Interviewer: A tryptophan sits in one of the site's helices, among other aromatic side chains. The target is a 4'-phosphopantetheinyl transferase family protein from Faecalibacillus, possibly just one domain, and the binder is a 66-residue minibinder.

Target: MSRLMNNSNNYIDLFIFKNEGYSRNNTIKKIFNTYYGYDVQDNNILVSKLGKPFLDSNKYYFNISHSGEYVIFAVSDDEIGIDIQKMDEINLGISERFFSPYEDKFIKKCNSFKRFYIIWTIKEAYIKYSGQGLNKTLNSFIVLHYNNSYYIYDSCLRSDIVISSFDWEKEYRISICSKYKNFNLFKIE

Starting binder: MSDLELFQLVLQKVRKNSEGMTPEEMEELRESIIEEYKEKFKDLDDDKRKELMETVEAGIKFGFDR

Predicted starting complex, target first:
């Protein structure tokens, strides 16, 4: 019996585990079989035109990301995008050319390497949430921050999506793009 | 082509071609992409070539971490 079984459809299950020979399809099958009692086979795993993997069922949505030593996997009852990135000292001159002036100012104000990865992982999570892939130009939308929260401004229309962003094990940034704010965290050994 | 467009093109190329690769195969892909763009940019002045190659290398780096 899946331990995530309940009547609420308003949450995210986020799994975090060590990257020990990452295989996308084997990870999908293992998570769904182990935690949801759903026996996923390779022919149940489809890939959208723009490269996002999904199930041939409409009950579960998921997204995967990996960086460095970690893989993260999210499951929800609605669209979801996630991203993890190991943070390092990147050449911030490159980021000036890729992001809006608003975002560049935010990055340069303080903690510039961390703030770069905050913006980067949020943009990646949003692109994955929407399923647009890299057809979406990175500076065609803006990550806003105020009141200690992050938001997306895209195409002059407000989005009702929720951004969650947090550090993992000091060296990583994780960002989640979803309709839902709340998530369960499962650290798998 | 703008620097952002180059970055996203390289990032997309890596993501299309890297699924299931071993670390050794990923290094071969990295070297292949770097050599391709070094050849494409060989006749540019040194400052512009360095800037574009930095963009290519960033696209590779973030392309592998999806």

How does the binder meet that tryptophan?

Designer: Binder F7 and L11 in helix 1 and F62 in helix 3 lie against it, at target W120. All complexes here are computer models, so every outcome is a prediction, not a measurement.

Interviewer: The first step is D3->A with F7->L. Does affinity rise or fall?

Designer: It is predicted to rise. A3 gives up a salt bridge to target R97 but still touches it. The smaller L7 keeps target F98 and W120 and releases L138, while binder E54 picks up a salt bridge to R97. Leucine may fit this aromatic surface better, though neither change is tested alone. Both enter the parent sequence, the best design so far.

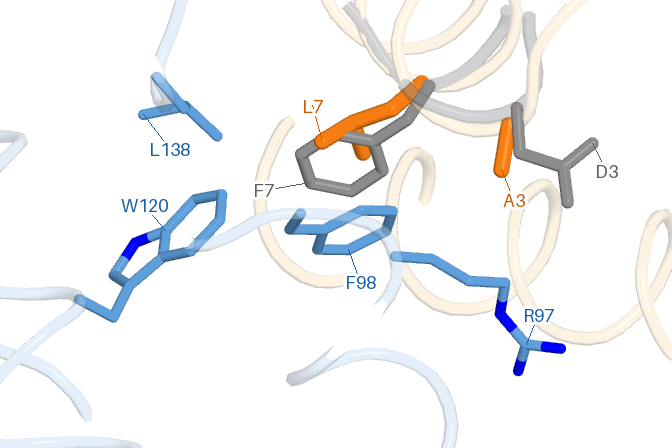
F7->L and D3->A near target R97, F98, W120 and L138, with old side chains gray, new ones orange and target residues blue. Each close-up shows one of several predicted models, with close polar atoms joined by dashes; some don't hold up in repeat predictions, and the text doesn't count them.

Interviewer: How do L11->M and A58->L change affinity?

Designer: They are expected to raise it. Flexible M11 reaches target W120 as well as L134, where leucine in the parent sequence meets only L134. In helix 3, L58 adds target I90 to alanine's contact with F98. Both plausibly bury more nonpolar surface, and both carry forward.

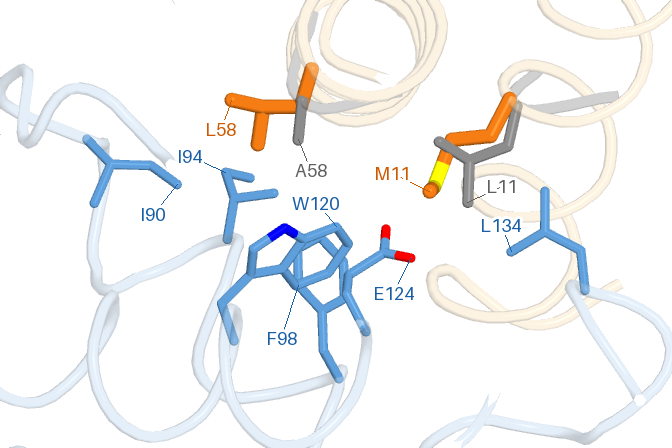
A58->L and L11->M beside target I90, F98, W120 and L134.

Interviewer: Can L4->I with E54->D out-bind the parent sequence?

Designer: No, it is predicted to fall short. I4 retains target F98, T137 and L138 but loses N139. The shorter D54 loses a hydrogen bond to target N91 and contact with I94. Similar chemistry apparently cannot replace shape and reach.

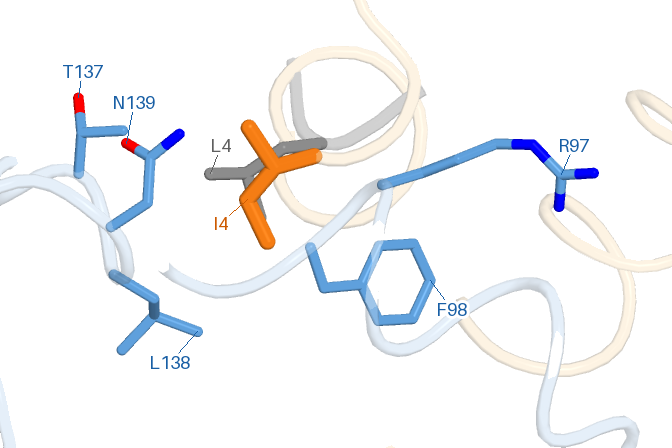
L4->I near target F98, T137, L138 and N139.

Interviewer: Explain whether E54->F with F62->L gains or loses affinity.

Designer: It loses heavily in the prediction, with no reliable placement on the target. Phenylalanine cannot make E54's hydrogen bond, and leucine may underfill the space F62 occupies among target Q85, I90, F116, Y117 and W120. Both explanations are inferences.

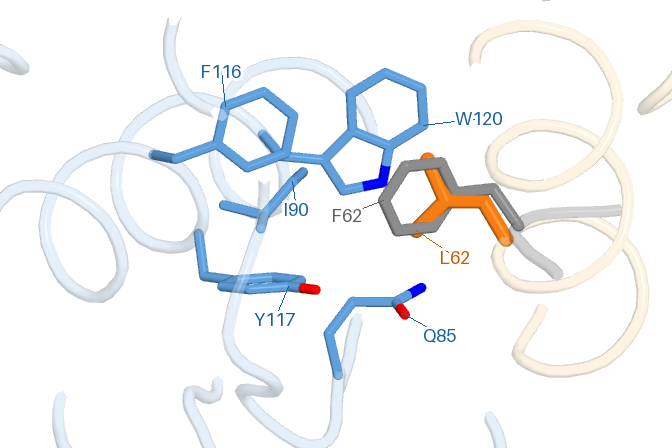
F62->L among target Q85, I90, F116, Y117 and W120.

Interviewer: What do L4->M, Q8->L, E51->L and R66->Q do?

Designer: They are predicted to lower affinity sharply. Leucine cannot replace the hydrogen bonds from Q8, in helix 1, to the backbone of target L134, K136 and L138, or the salt bridge from E51, in helix 3, to target R97. M4 loses target T137. New backbone bonds from terminal Q66 to target S65 and H66 seem insufficient compensation.

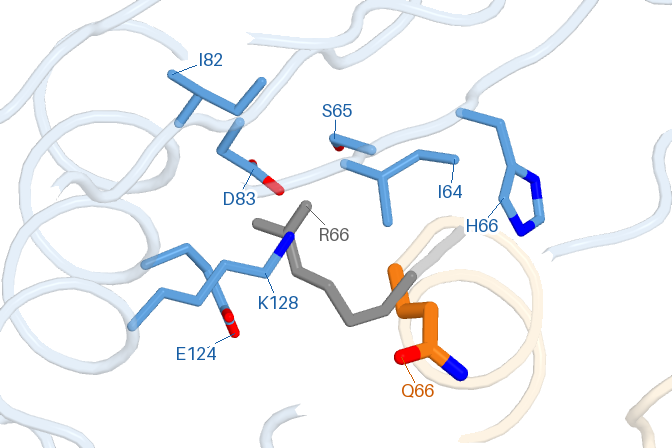
R66->Q near target S65, H66, D83 and K128.

Interviewer: Can A3->D, L4->E, F64->Y and D65->E beat the parent sequence?

Designer: No, predicted binding is far weaker. D3 restores the salt bridge to target R97, Y64's backbone bonds to target H66, and E65 keeps target S67. But charged E4 leaves target F98, and Q8 loses target L134 and K136. Disturbing helix 1 may outweigh the polar gains.

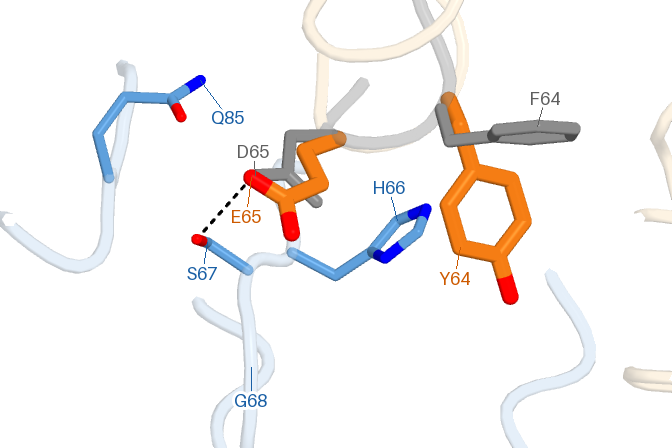
D65->E and F64->Y near target H66, S67 and Q85.

Interviewer: Is affinity gained or lost with E51->Y, K61->D, F62->M and R66->Y?

Designer: Much is lost, by prediction. Y51 and D61 forfeit salt bridges to target R97 and D88, respectively. M62 holds target F116 and W120 but misses Q85, I90 and Y117. Y66 engages target H66 and K128, which apparently cannot offset the damage along helix 3.

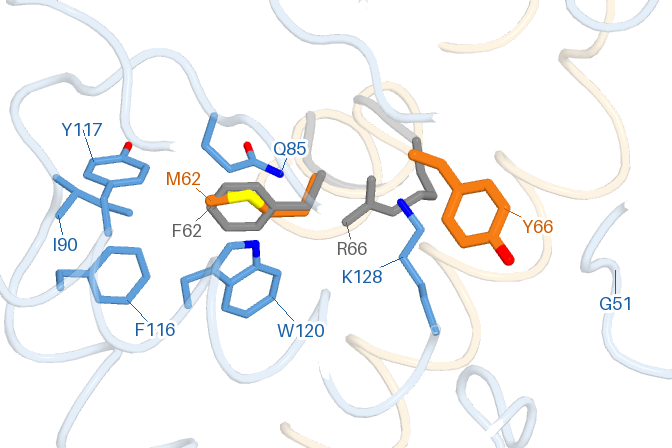
R66->Y and F62->M near target F116, Y117, W120 and K128.

Interviewer: How about F62->Y with R66->A?

Designer: That lowers the predicted affinity. Y62 gains a hydrogen bond to target Y117 but loses I90 and F116, and binder L58 also slips off I90. A66 bonds through its backbone to target S65, which arginine only grazes. I suspect the added hydroxyl displaces the ring from its nonpolar neighbors.

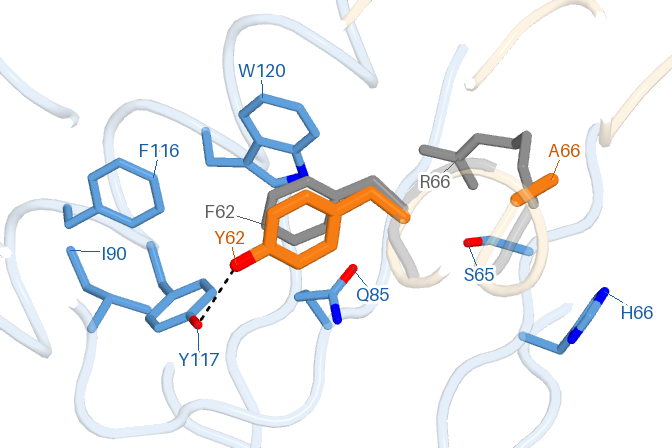
F62->Y and R66->A near target S65, I90, F116 and Y117.

Interviewer: Could E51->V with K61->Y bind more tightly?

Designer: No, it is predicted to fall far short, and its position on the target is uncertain. Both changes neutralize a helix 3 charge, removing the partners of target R97 and D88. Those salt bridges may help align the helix.

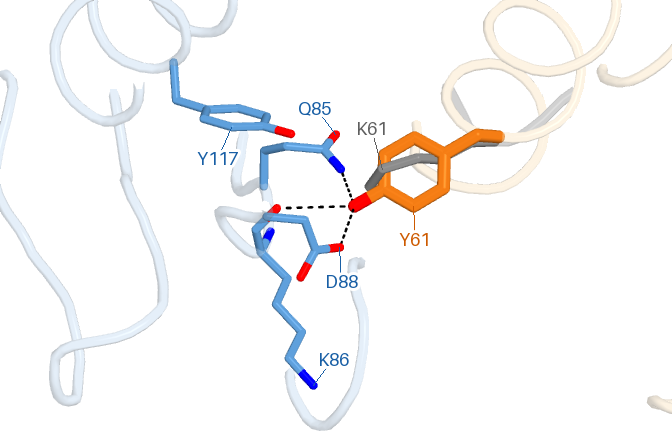
K61->Y near target Q85, K86, D88 and Y117.

Interviewer: Which way does affinity go with Q12->V, E19->D, F62->Y and F64->Y?

Designer: Far down, in the model. V12 settles against target L134 and Y64's backbone bonds to target H66. However, the shorter D19, in a binder loop, loses its salt bridge to target R24. Y62 again trades target I90 and F116 for a bond to Y117, reinforcing my suspicion about the hydroxyl.

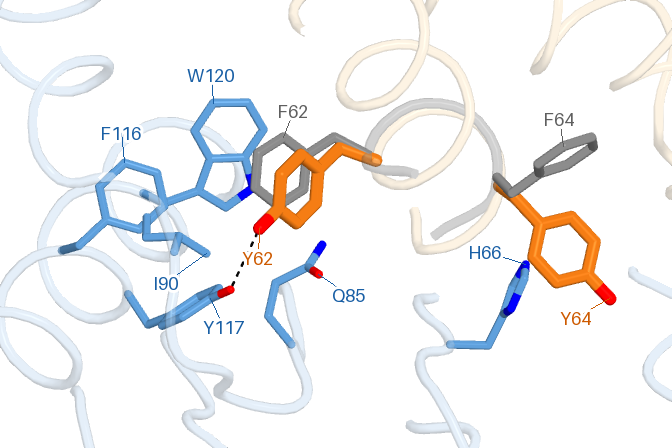
F62->Y and F64->Y near target H66, I90, F116 and Y117.

Interviewer: What is the effect of Q8->E with R66->W?

Designer: A large drop in computed affinity. E8 keeps the backbone bond to target L138 but loses L134 and K136, perhaps because glutamate, unlike glutamine, cannot donate hydrogen bonds to carbonyls. Binder M11 and R15 also leave L134. W66 offers only backbone bonding to target H66.

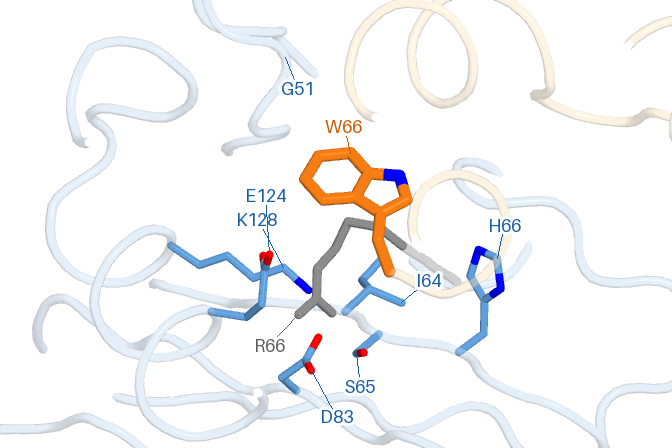
R66->W near target S65, H66, D83 and K128.

Interviewer: Can L4->P with Q8->N outdo the parent sequence?

Designer: No, it is expected to bind far more weakly. N8 keeps an amide but seems too short to bond to the target loop's backbone. P4 gains target R97 but loses T137 and L138, and proline may distort the start of helix 1.

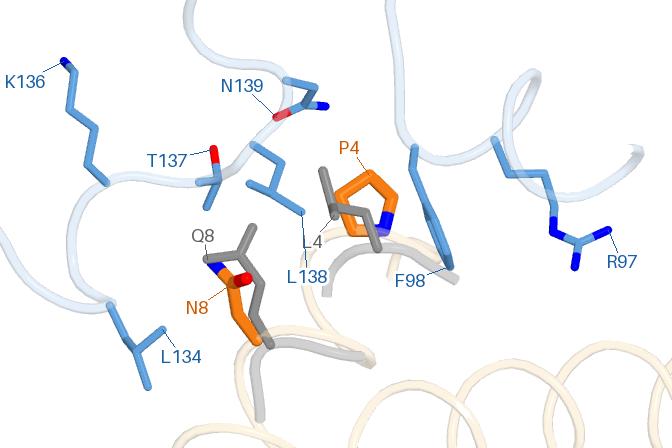
L4->P and Q8->N near target F98, L134, K136, T137 and L138.

Interviewer: Do L7->A, E51->Y, E54->D and K61->Q gain or lose affinity?

Designer: They lose a great deal in the prediction, and no trustworthy complex emerges. Alanine presumably leaves a gap beside target F98 and W120, while the other changes remove or shorten the partners of target R97, N91 and D88. Their individual costs cannot be separated.

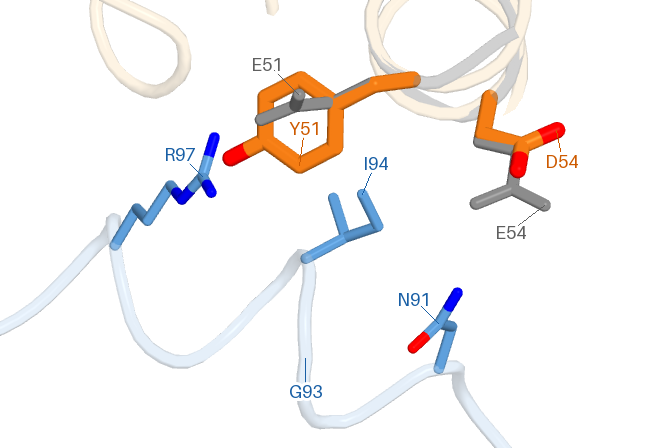
E51->Y and E54->D near target N91, I94 and R97, with the variant laid onto the parent sequence's pose.

Interviewer: How do L4->A, E19->Y, L58->R and R66->K affect binding?

Designer: They are expected to weaken it greatly. R58 and K66 gain salt bridges to target D88 and D83, but R58 abandons target F98, A4 loses target T137 and N139, and Y19 touches target R24 without pairing charges. New salt bridges seem a poor exchange for nonpolar fit here.

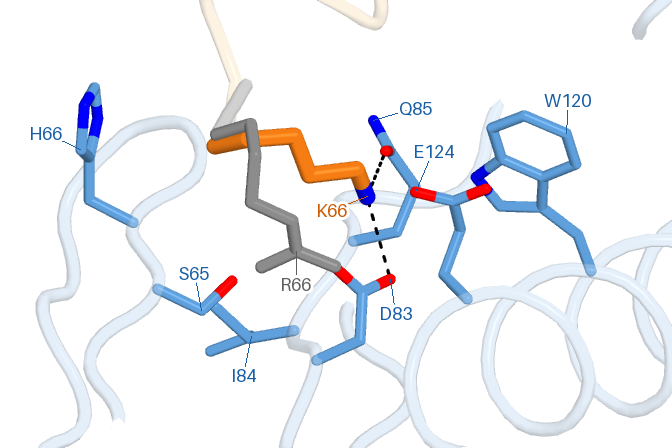
R66->K near target S65, H66, D83 and E124.

Interviewer: Can Q12->K, E36->K, T55->I and R66->A out-bind the parent sequence?

Designer: Yes, the prediction says they can. K12 rests against target L134 and hydrogen-bonds to N135, both only brushed by glutamine. Nonpolar I55 sits against target I94, which threonine hardly reaches. A66 makes backbone bonds to target S65 and H66, while K36, in helix 2, has no lasting target contact. The gain comes despite binder K48 nearing like-charged target R97. All carry forward and share the credit; R66->A also appears with F62->Y in a variant predicted to be weaker.

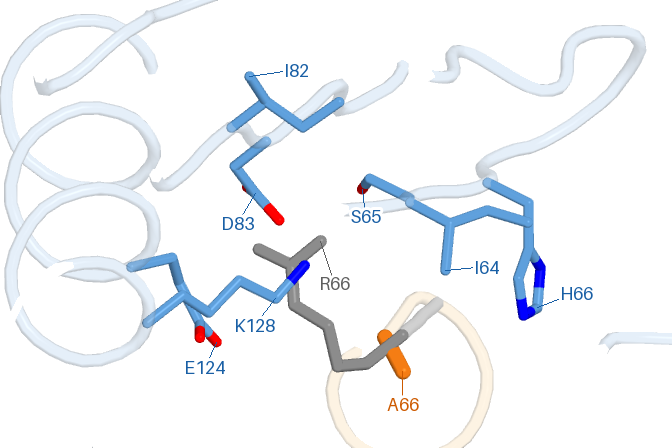
R66->A near target S65, H66, D83 and K128.

Interviewer: Does affinity rise or fall with M11->L, R15->E, E19->D and F64->L?

Designer: It is predicted to fall steeply. Reversing the charge at binder position 15 breaks the salt bridge to target E124 and may repel it. L11 keeps target W120, but L11, E15 and Q8 all lose target L134. D19's backbone-directed bond to target R24 and L64's bond to target H66 apparently cannot compensate.

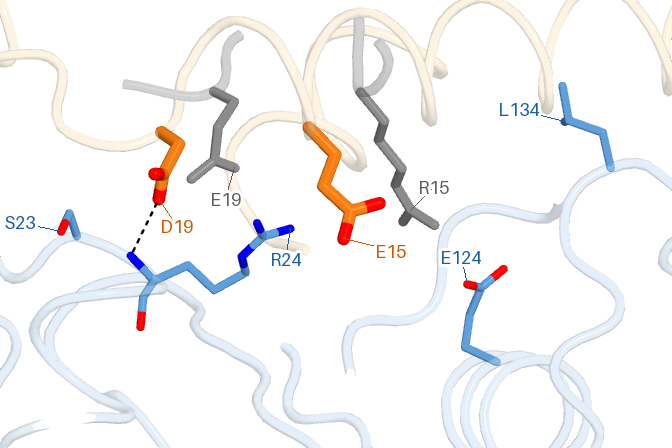
E19->D and R15->E near target S23, R24, E124 and L134.

Interviewer: What do Q8->K and K61->D do to affinity?

Designer: They are predicted to lower it greatly, and the binder finds no dependable pose. Lysine cannot both donate and accept hydrogen bonds as Q8 can, and D61 would put a negative charge near target D88. Either could be responsible.

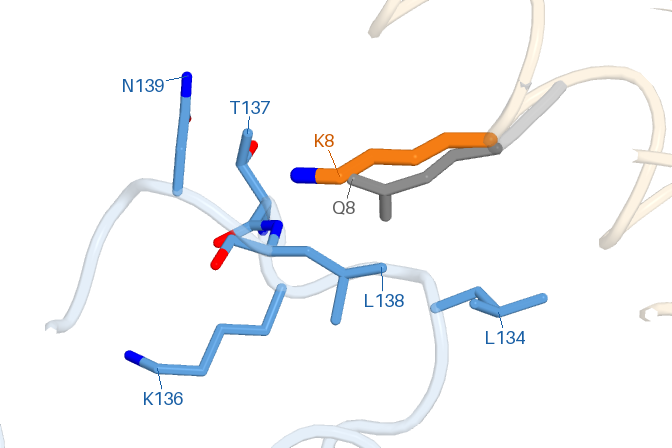
Q8->K near target L134, K136 and L138, with the variant laid onto the parent sequence's pose.

Interviewer: Which design is best overall?

Designer: The one carrying D3->A, F7->L, L11->M, Q12->K, E36->K, T55->I, A58->L and R66->A. It is predicted to bind far better than the start, with a confidently modeled interface.

Final binder: MSALELLQLVMKKVRKNSEGMTPEEMEELRESIIEKYKEKFKDLDDDKRKELMEIVELGIKFGFDA

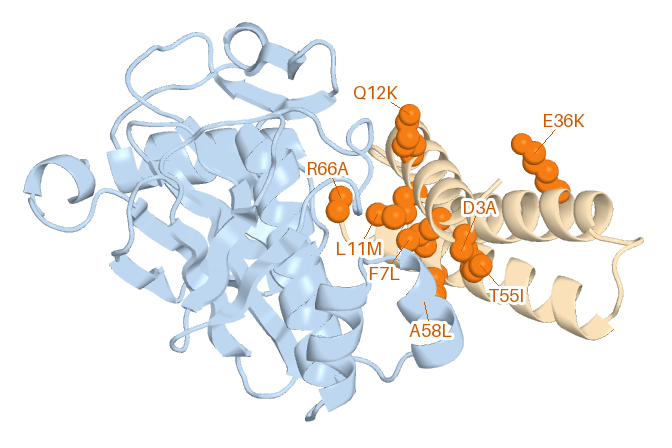
The final complex, with the target pale blue, the binder pale orange and side chains that differ from the start as orange spheres.

Interviewer: What does this target want from a binder?

Designer: The predictions favor a nonpolar core: binder L4, L7 and M11 over target F98, W120, L134 and L138, binder I55 and L58 against target I94 and I90, and binder F62 among target F116, Y117 and W120.

Around that core they favor polar side chains with the right reach: Q8 for the target loop's backbone, K12 for target N135 and E54 for target N91. Binder R15, E51 and K61 complement the charges of target E124, R97 and D88. Alanine appears sufficient at binder positions 3 and 66.

They disfavor replacing Q8 or F62, even with close relatives, putting charge at binder positions 4 or 58, and removing or reversing those complementary charges. Since changes always come in groups, each preference remains an inference.